Side-chain replacements in a minibinder against a DUF86 protein

The target was a DUF86 domain-containing protein from Synechococcaceae.

Target sequence: MSRRDWSLLIEDMLEAIGKIEAYLAGYDEATFQADSRTVDAVVRNLEVLGEAANALPAAIQSTVPGVDWRGLVGLRNRLIHEYFGVSLSTVWVIATRELPPLRLALQACRNQLP

Starting binder sequence: ERYESRPEIVEALYRVAEEYRDALPERLGSLEARLKADEFIFEMQARGNLAPDMSPEDREYYVEVLIRALRAPR

Computed backbone of the complex, before any changes:
């Protein structure tokens, strides 16, 4: 995978995070959990995020500090599992508290490209 | 068996989290720890150790206890 190809995966991750942020604008946890359409949209974009993270080679992942790569792949794997899923309260906290610092780390990686 | 008090619950959470952490070759990142904490709460509810209808506030408190224990240095 070339440097250009992995930068496109970073952009896919940033796009997924941006969509989640937009979908949750004006929500609190109670309104989020009550809105199954928004829940589904957030979950789908968390899956997209984890799929893009999984597609990055470990060598590339290691060049981006401050990102829990194992956690991102694990999140996607949990979201597609019917028996072990992720609670909606955990989805909410991930989307509102874990994604903002992730976005910053990914943006910093993008800004260091020559 | 249902734990009867918050201190009893917290003690059990530290015990399961520390045992899991001590078996790992590397420390968990923040997101991975949150996912594992979510799994522990689910399993303990399924076994009857924790209330199945726990308030969101209590749940987050216990998740944070688990995360601190999972990520603490050995």
């Amino acid at each position: 995978m070339s440097r250009r190809d992995w930068s496109l995966l970073i952009e896919d991750m940033l796009e997924a995070i941006g969509k989640i942020e937009a979908y949750l604008a004006g929500y609190d946890e109670a309104t989020f959990q009550a809105d199954s359409r928004t829940v589904d949209a957030v979950v789908r974009n968390l899956e997209v995020l984890g799929e893009a993270a999984n597609a990055l080679p470990a060598a590339i992942q290691s060049t981006v500090p401050g990102v829990d790569w194992r956690g991102l792949v694990g999140l996607r794997n949990r979201l597609i599992h019917e028996y072990f899923g992720v609670s909606l309260s955990t989805v909410w906290v991930i989307a509102t508290r874990e994604l903002p610092p992730l976005r910053l780390a990914l943006q910093a990686c993008r800004n260091q490209l020559p | 068996e249902r734990y009867e008090s918050r201190p009893e619950i917290v003690e059990a959470l530290y015990r399961v989290a520390e045992e899991y952490r001590d078996a790992l070759p590397e420390r968990l990142g923040s997101l991975e720890a949150r996912l594992k904490a979510d799994e522990f709460i689910f399993e303990m509810q399924a076994r009857g150790n924790l209330a199945p209808d726990m308030s969101p506030e209590d749940r987050e408190y216990y998740v944070e206890v688990l995360i601190r224990a999972l990520r603490a240095p050995r």

All structures and effects on binding described here were computed predictions, and none was measured.

1. The first candidate combined L31→F in the binder's second helix with R59→V in its third, and it underperformed the starting design in silico by a wide margin. L31 had rested against target D68, G71, L72, I94 and E98, and the larger phenylalanine also reached L75 and L99. Valine lost the hydrogen bonds from R59 to target S87 and S89. The binder shifted, bringing its Y14 to target S87 and T90 and its R21 to target E98. Neither replacement could be blamed separately, and the starting design remained the parent, the best design so far on which each candidate was built.

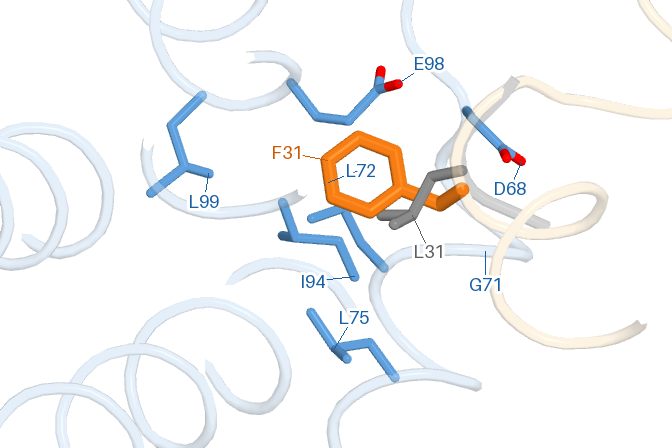
Binder L31→F, with the old side chain in gray, the new one in orange, and target residues including L72, L75, I94 and L99 in blue. The close-ups each come from a single predicted structure, whose polar contacts are dashed; the text goes by what most predictions agree on, which may be fewer bonds.

2. With E60→H in the third helix, the modelled interface improved. The glutamate had formed a salt bridge with target R97, whereas histidine hydrogen-bonded to target E29 and lay against both E29 and S89. Elsewhere, binder F42 gained contact with target V86, and binder R34 settled against target E98 and was no longer near the like charge of R97. A largely neutral ring able to donate a hydrogen bond probably suited the neighborhood of E29 better than an acid did. This candidate became the parent.

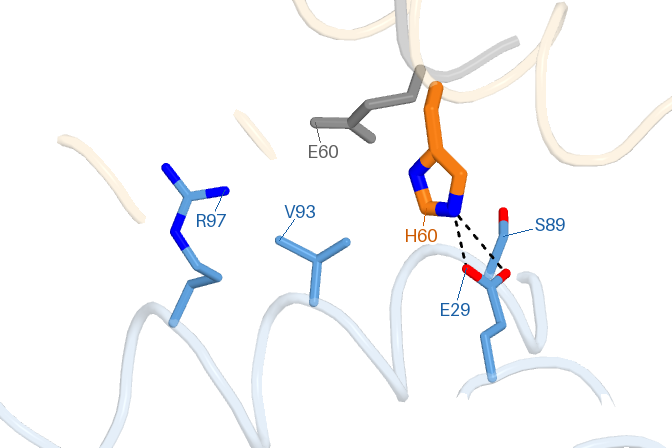
Binder E60→H with target E29, S89, V93 and R97.

3. Pairing R59→A with H60→F in the third helix made the modelled interface deteriorate sharply. In the parent, R59 had hydrogen-bonded to target S87 and H60 to target E29. Neither new side chain could make such a bond, which may have mattered on this polar patch. The candidate could not be placed reliably on the target, so its contacts were unknown, and it was discarded.

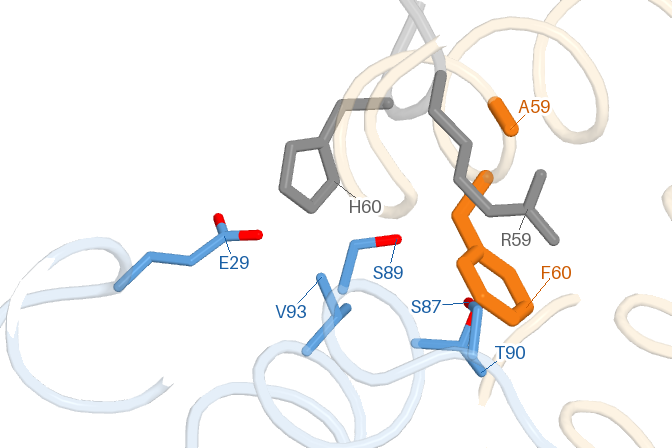
Binder R59→A and H60→F, laid onto the parent's pose near target E29, S87 and S89.

4. A candidate carrying L35→R and D38→N in the second helix greatly underperformed the parent in silico. L35 had covered target G74, L75 and V86, while D38 had formed a salt bridge with target R78 and hydrogen bonds with S87 and T90. No dependable binding geometry emerged for the new sequence. Together the replacements put a positive charge at a nonpolar patch and removed a negative one beside target R78, and either could have been responsible.

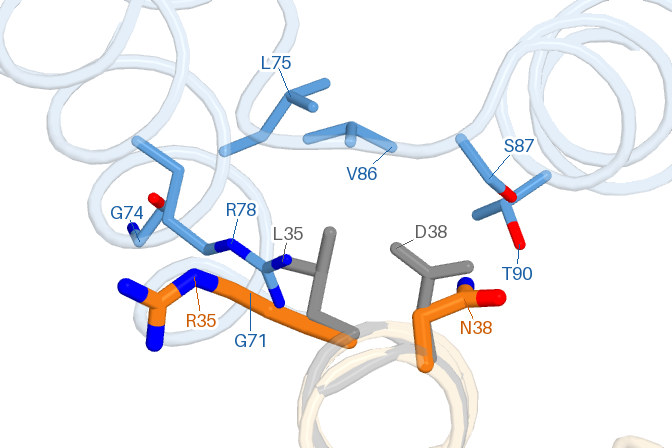
Binder L35→R and D38→N, superimposed on the parent's pose with target L75, R78, V86, S87 and T90.

5. F42→Q in the second helix and P56→D in the third together outperformed the parent in silico. F42 had leaned on target V86 and S87, and glutamine instead hydrogen-bonded to the backbone of G85 in the same loop. P56 had only grazed target E29, while aspartate bonded to Q33 despite lying near the like charge of E29. Binder R59 lost its hydrogen bond to target S87. The new polar contacts plausibly outweighed these costs, although the share of each replacement was unresolved. Both were carried forward with H60 in the new parent.

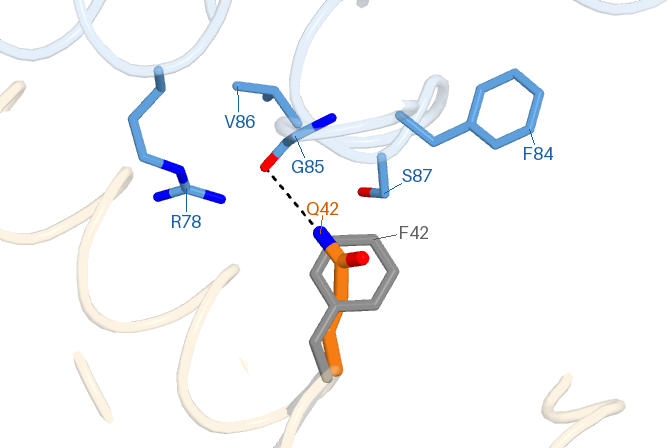
Binder F42→Q beside target R78, F84, G85, V86 and S87.

6. The modelled interface deteriorated markedly with E32→K in the second helix and R59→S in the third. E32 had formed a salt bridge with target R70, though it also lay near the acidic D68. Lysine kept the backbone hydrogen bond to D68 and touched target G71, but lost the bridge. Binder position 59 made only glancing contact before and after. The charge reversal beside R70 was therefore the likelier cause, although it was not tested alone.

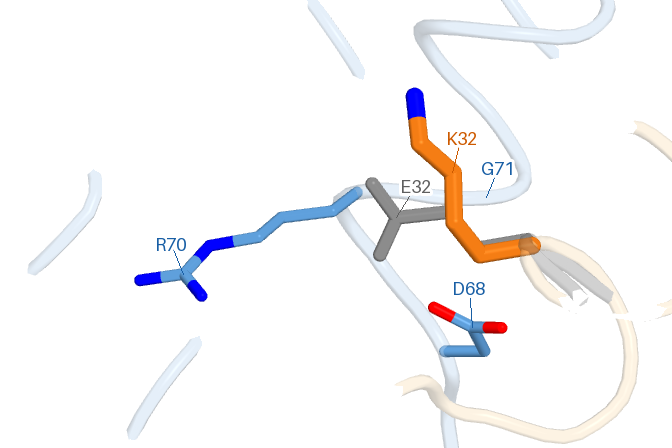
Binder E32→K with target D68, R70 and G71.

7. E26→D in a binder loop, combined with R34→E in the second helix, underperformed heavily in silico. E26 had paired with target R70, and R34 had stretched across target T90 and V93 while forming a salt bridge with E98. The prediction gave no trustworthy placement for this candidate. Glutamate at position 34 would have faced the like charge of E98, a seemingly harsher change than shortening the loop's acid, but the effects could not be separated.

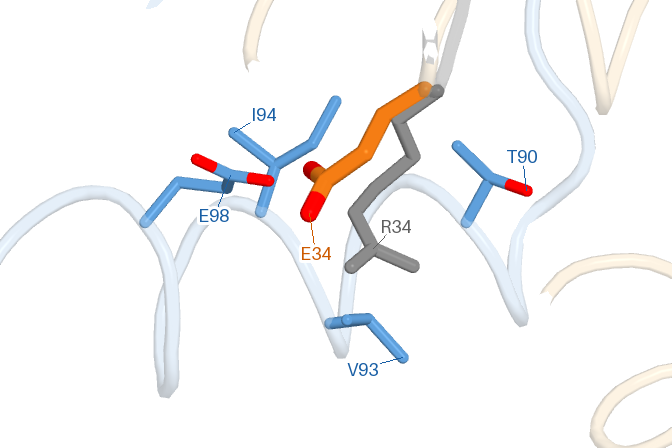
Binder R34→E, laid onto the parent's pose with target T90, V93, I94 and E98.

8. The single replacement D38→P caused a large deterioration of the modelled interface. The aspartate had linked target R78, the backbone and side chain of S87, and T90 through polar contacts, and had also rested against V86. With proline, the binder's position on the target became uncertain. Proline offered neither the charge nor the side-chain hydrogen bonds and, lacking a backbone amide hydrogen, may also have distorted the second helix.

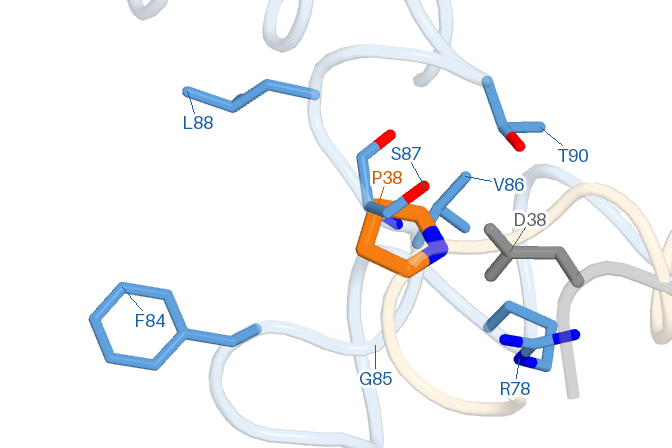
Binder D38→P, overlaid on the parent's pose near target R78, V86, S87 and T90.

9. D56→N and Y61→E, both in the third helix, left the modelled interface about as good as the parent's. Asparagine removed the like-charge approach to target E29 but also lost the hydrogen bond to Q33, merely brushing those residues and S89. The two effects may have cancelled, or both may have been small. Binder position 61 had no persistent target contact as either tyrosine or glutamate. Neither replacement was kept.

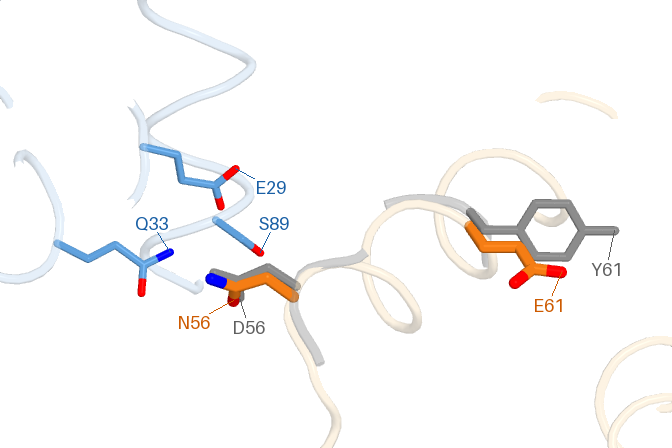
Binder D56→N and Y61→E with target E29, Q33 and S89.

10. Made on its own, L31→F underperformed the parent severely in silico. Phenylalanine retained the backbone hydrogen bond to target D68 and the same neighbors as leucine, including G71, L72, I94 and E98, while binder E32 gained contact with target G71. The contacts thus did not explain the result, though a rigid, bulky ring may have fitted the site less well. This replacement could have accounted for the first candidate's decline without any contribution from R59→V.

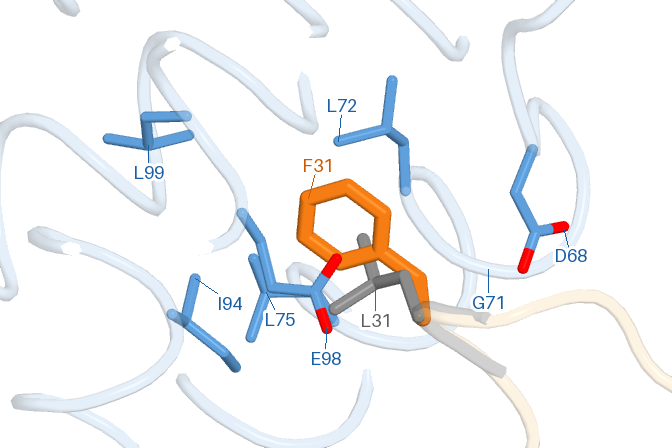
Binder L31→F among target D68, G71, L72, L75, I94, E98 and L99.

11. The loop replacement E26→M performed on a par with the parent in silico. Glutamate had formed a salt bridge with target R70, which methionine scarcely reached. That bridge appeared dispensable, perhaps because binder E32 also paired with R70, or because a charge pair in a loop gains little over contact with water. The parent was retained.

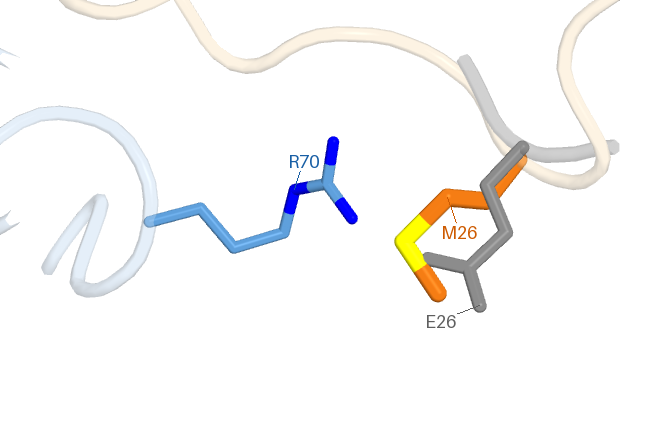
Binder E26→M beside target R70.

12. S30→K and E39→D in the second helix made no appreciable difference in silico. Lysine preserved the backbone hydrogen bond to target D68 and lay against E98, to which serine had hydrogen-bonded. The shorter acid at position 39 still paired with target R78. Binder D38 lost its own bridge to R78, binder L35 exchanged a backbone hydrogen bond to R78 for packing, and binder L31 lost contact with E98. The arrangement around R78 seemed to tolerate some adjustment, but the candidate was not adopted.

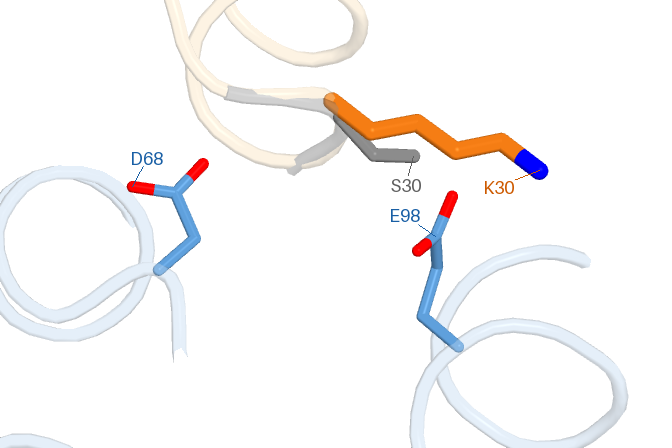
Binder S30→K with target D68 and E98.

13. With L31→E, the modelled interface deteriorated drastically. Leucine had sat between target G71, L72 and I94, flanked by the acidic D68 and E98, and no reliable complex was predicted once it was replaced. A carboxylate there would probably have had to shed water against nonpolar groups while also facing like charges.

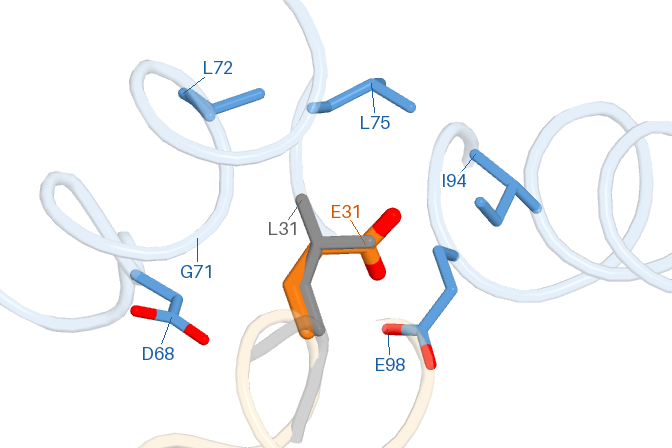
Binder L31→E, laid onto the parent's pose among target D68, L72, I94 and E98.

14. The candidate bearing D56→I roughly matched the parent in silico. Isoleucine gave up the hydrogen bond to target Q33, avoided the like-charge encounter with E29, and only skimmed both. Binder R59 regained hydrogen bonds to target S87 and S89. At target R78, binder D38 again lost its salt bridge and L35 traded its backbone bond for packing. Tolerance of both asparagine and isoleucine suggested that position 56 contributed little, and the parent kept D56.

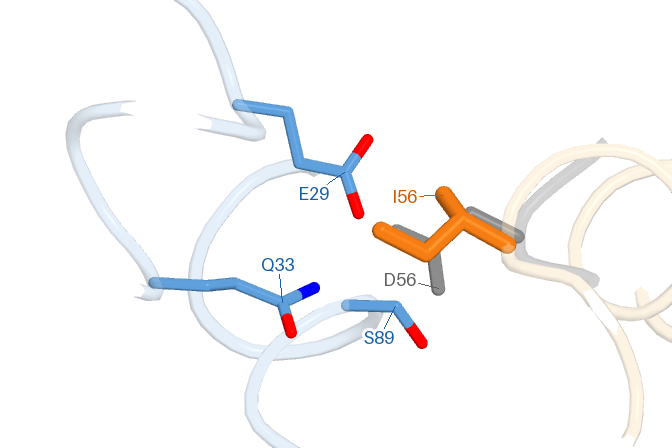
Binder D56→I near target E29, Q33 and S89.

15. H60→E, which restored the starting residue, underperformed the parent in silico. Histidine's hydrogen bond to target E29 and its packing against E29 and S89 disappeared. Glutamate made only marginal contact with target V93 and did not recover its original salt bridge with R97. The result agreed with the second candidate, favoring histidine over glutamate in two different sequence backgrounds.

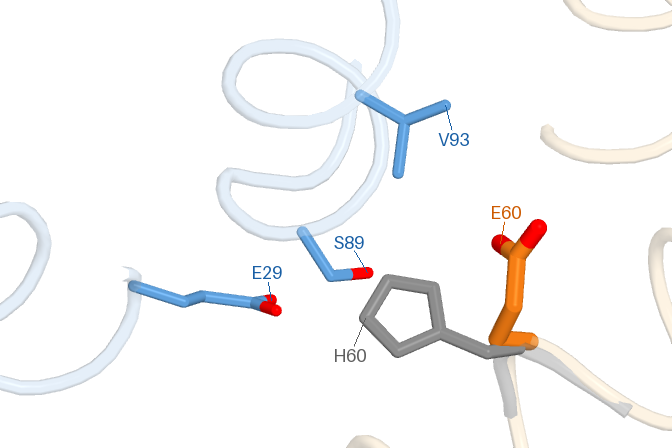
Binder H60→E with target E29, S89 and V93.

16. Under D38→E and E39→A in the second helix, the modelled interface deteriorated greatly. The longer acid at position 38 kept the hydrogen bonds to target S87 and T90 but lost the contact with V86, and neither position now formed a salt bridge with R78. Binder Q42 switched its hydrogen bond from target G85 to R78, and binder H60 no longer lay against target E29. Candidates 12 and 14 had tolerated losing the D38 bridge while position 39 kept its own, so leaving R78 without either acidic partner was a plausible cause.

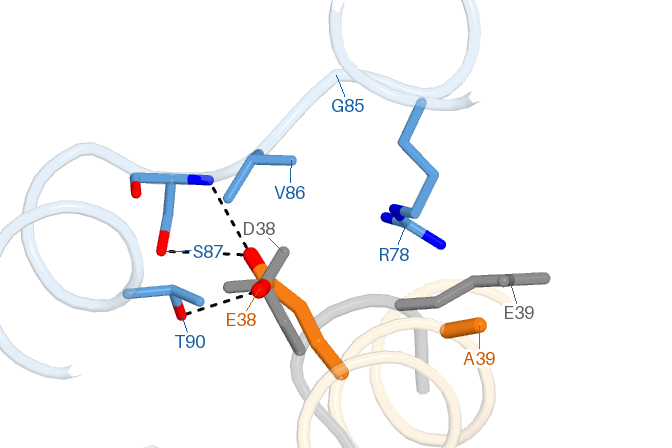
Binder D38→E and E39→A with target R78, G85, V86, S87 and T90.

17. L31→N underperformed the parent in silico by a large margin. Leucine's packing against target G71, L72 and I94 gave way to a complex too uncertain to interpret. Because asparagine was neutral and of broadly similar size, charge and bulk could not be the whole explanation at this position. Taken with phenylalanine and glutamate, it suggested that the site needed both the nonpolar character and the shape of leucine.

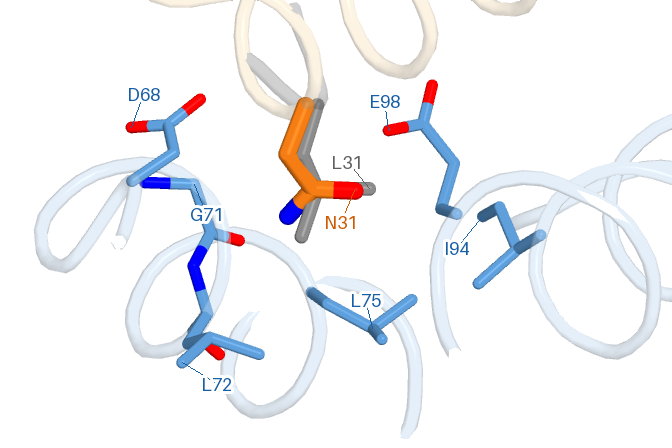
Binder L31→N, superimposed on the parent's pose with target G71, L72, L75 and I94.

The best design overall was candidate 5, which carried F42→Q, P56→D and E60→H. It far outperformed the starting design in silico, and its interface was predicted with confidence.

Final binder sequence: ERYESRPEIVEALYRVAEEYRDALPERLGSLEARLKADEFIQEMQARGNLAPDMSDEDRHYYVEVLIRALRAPR

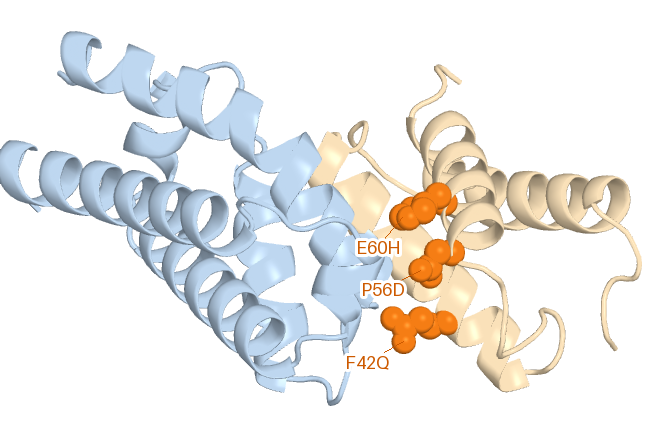
The whole final complex, with the target in pale blue, the binder in pale orange, and the side chains changed by F42→Q, P56→D and E60→H as orange spheres.

The predictions favored an interface carried by the binder's second helix. Position 31 called for leucine against target G71, L72 and I94, where aromatic, acidic and amide replacements all fared much worse. Aspartate was favored at 38, bonding to target S87 and T90, with either acid at 39 to pair with R78. On the weaker evidence of paired replacements, the predictions also favored an acid at 32 facing target R70, arginine at 34 facing E98, and a nonpolar side chain at 35 over G74, L75 and V86.

Beyond this core, the modelled gains came from polar side chains: histidine at binder position 60 beside target E29, and glutamine at 42 reaching the target's G85 backbone, introduced together with aspartate at 56. Binder positions 26, 30, 56 and 61 tolerated change, while the role of R59 was never isolated. The predictions argued against added bulk or polarity at 31, proline at 38 and glutamate at 60, and more tentatively against reversing the charge at 32 or 34 or leaving target R78 without an acidic partner.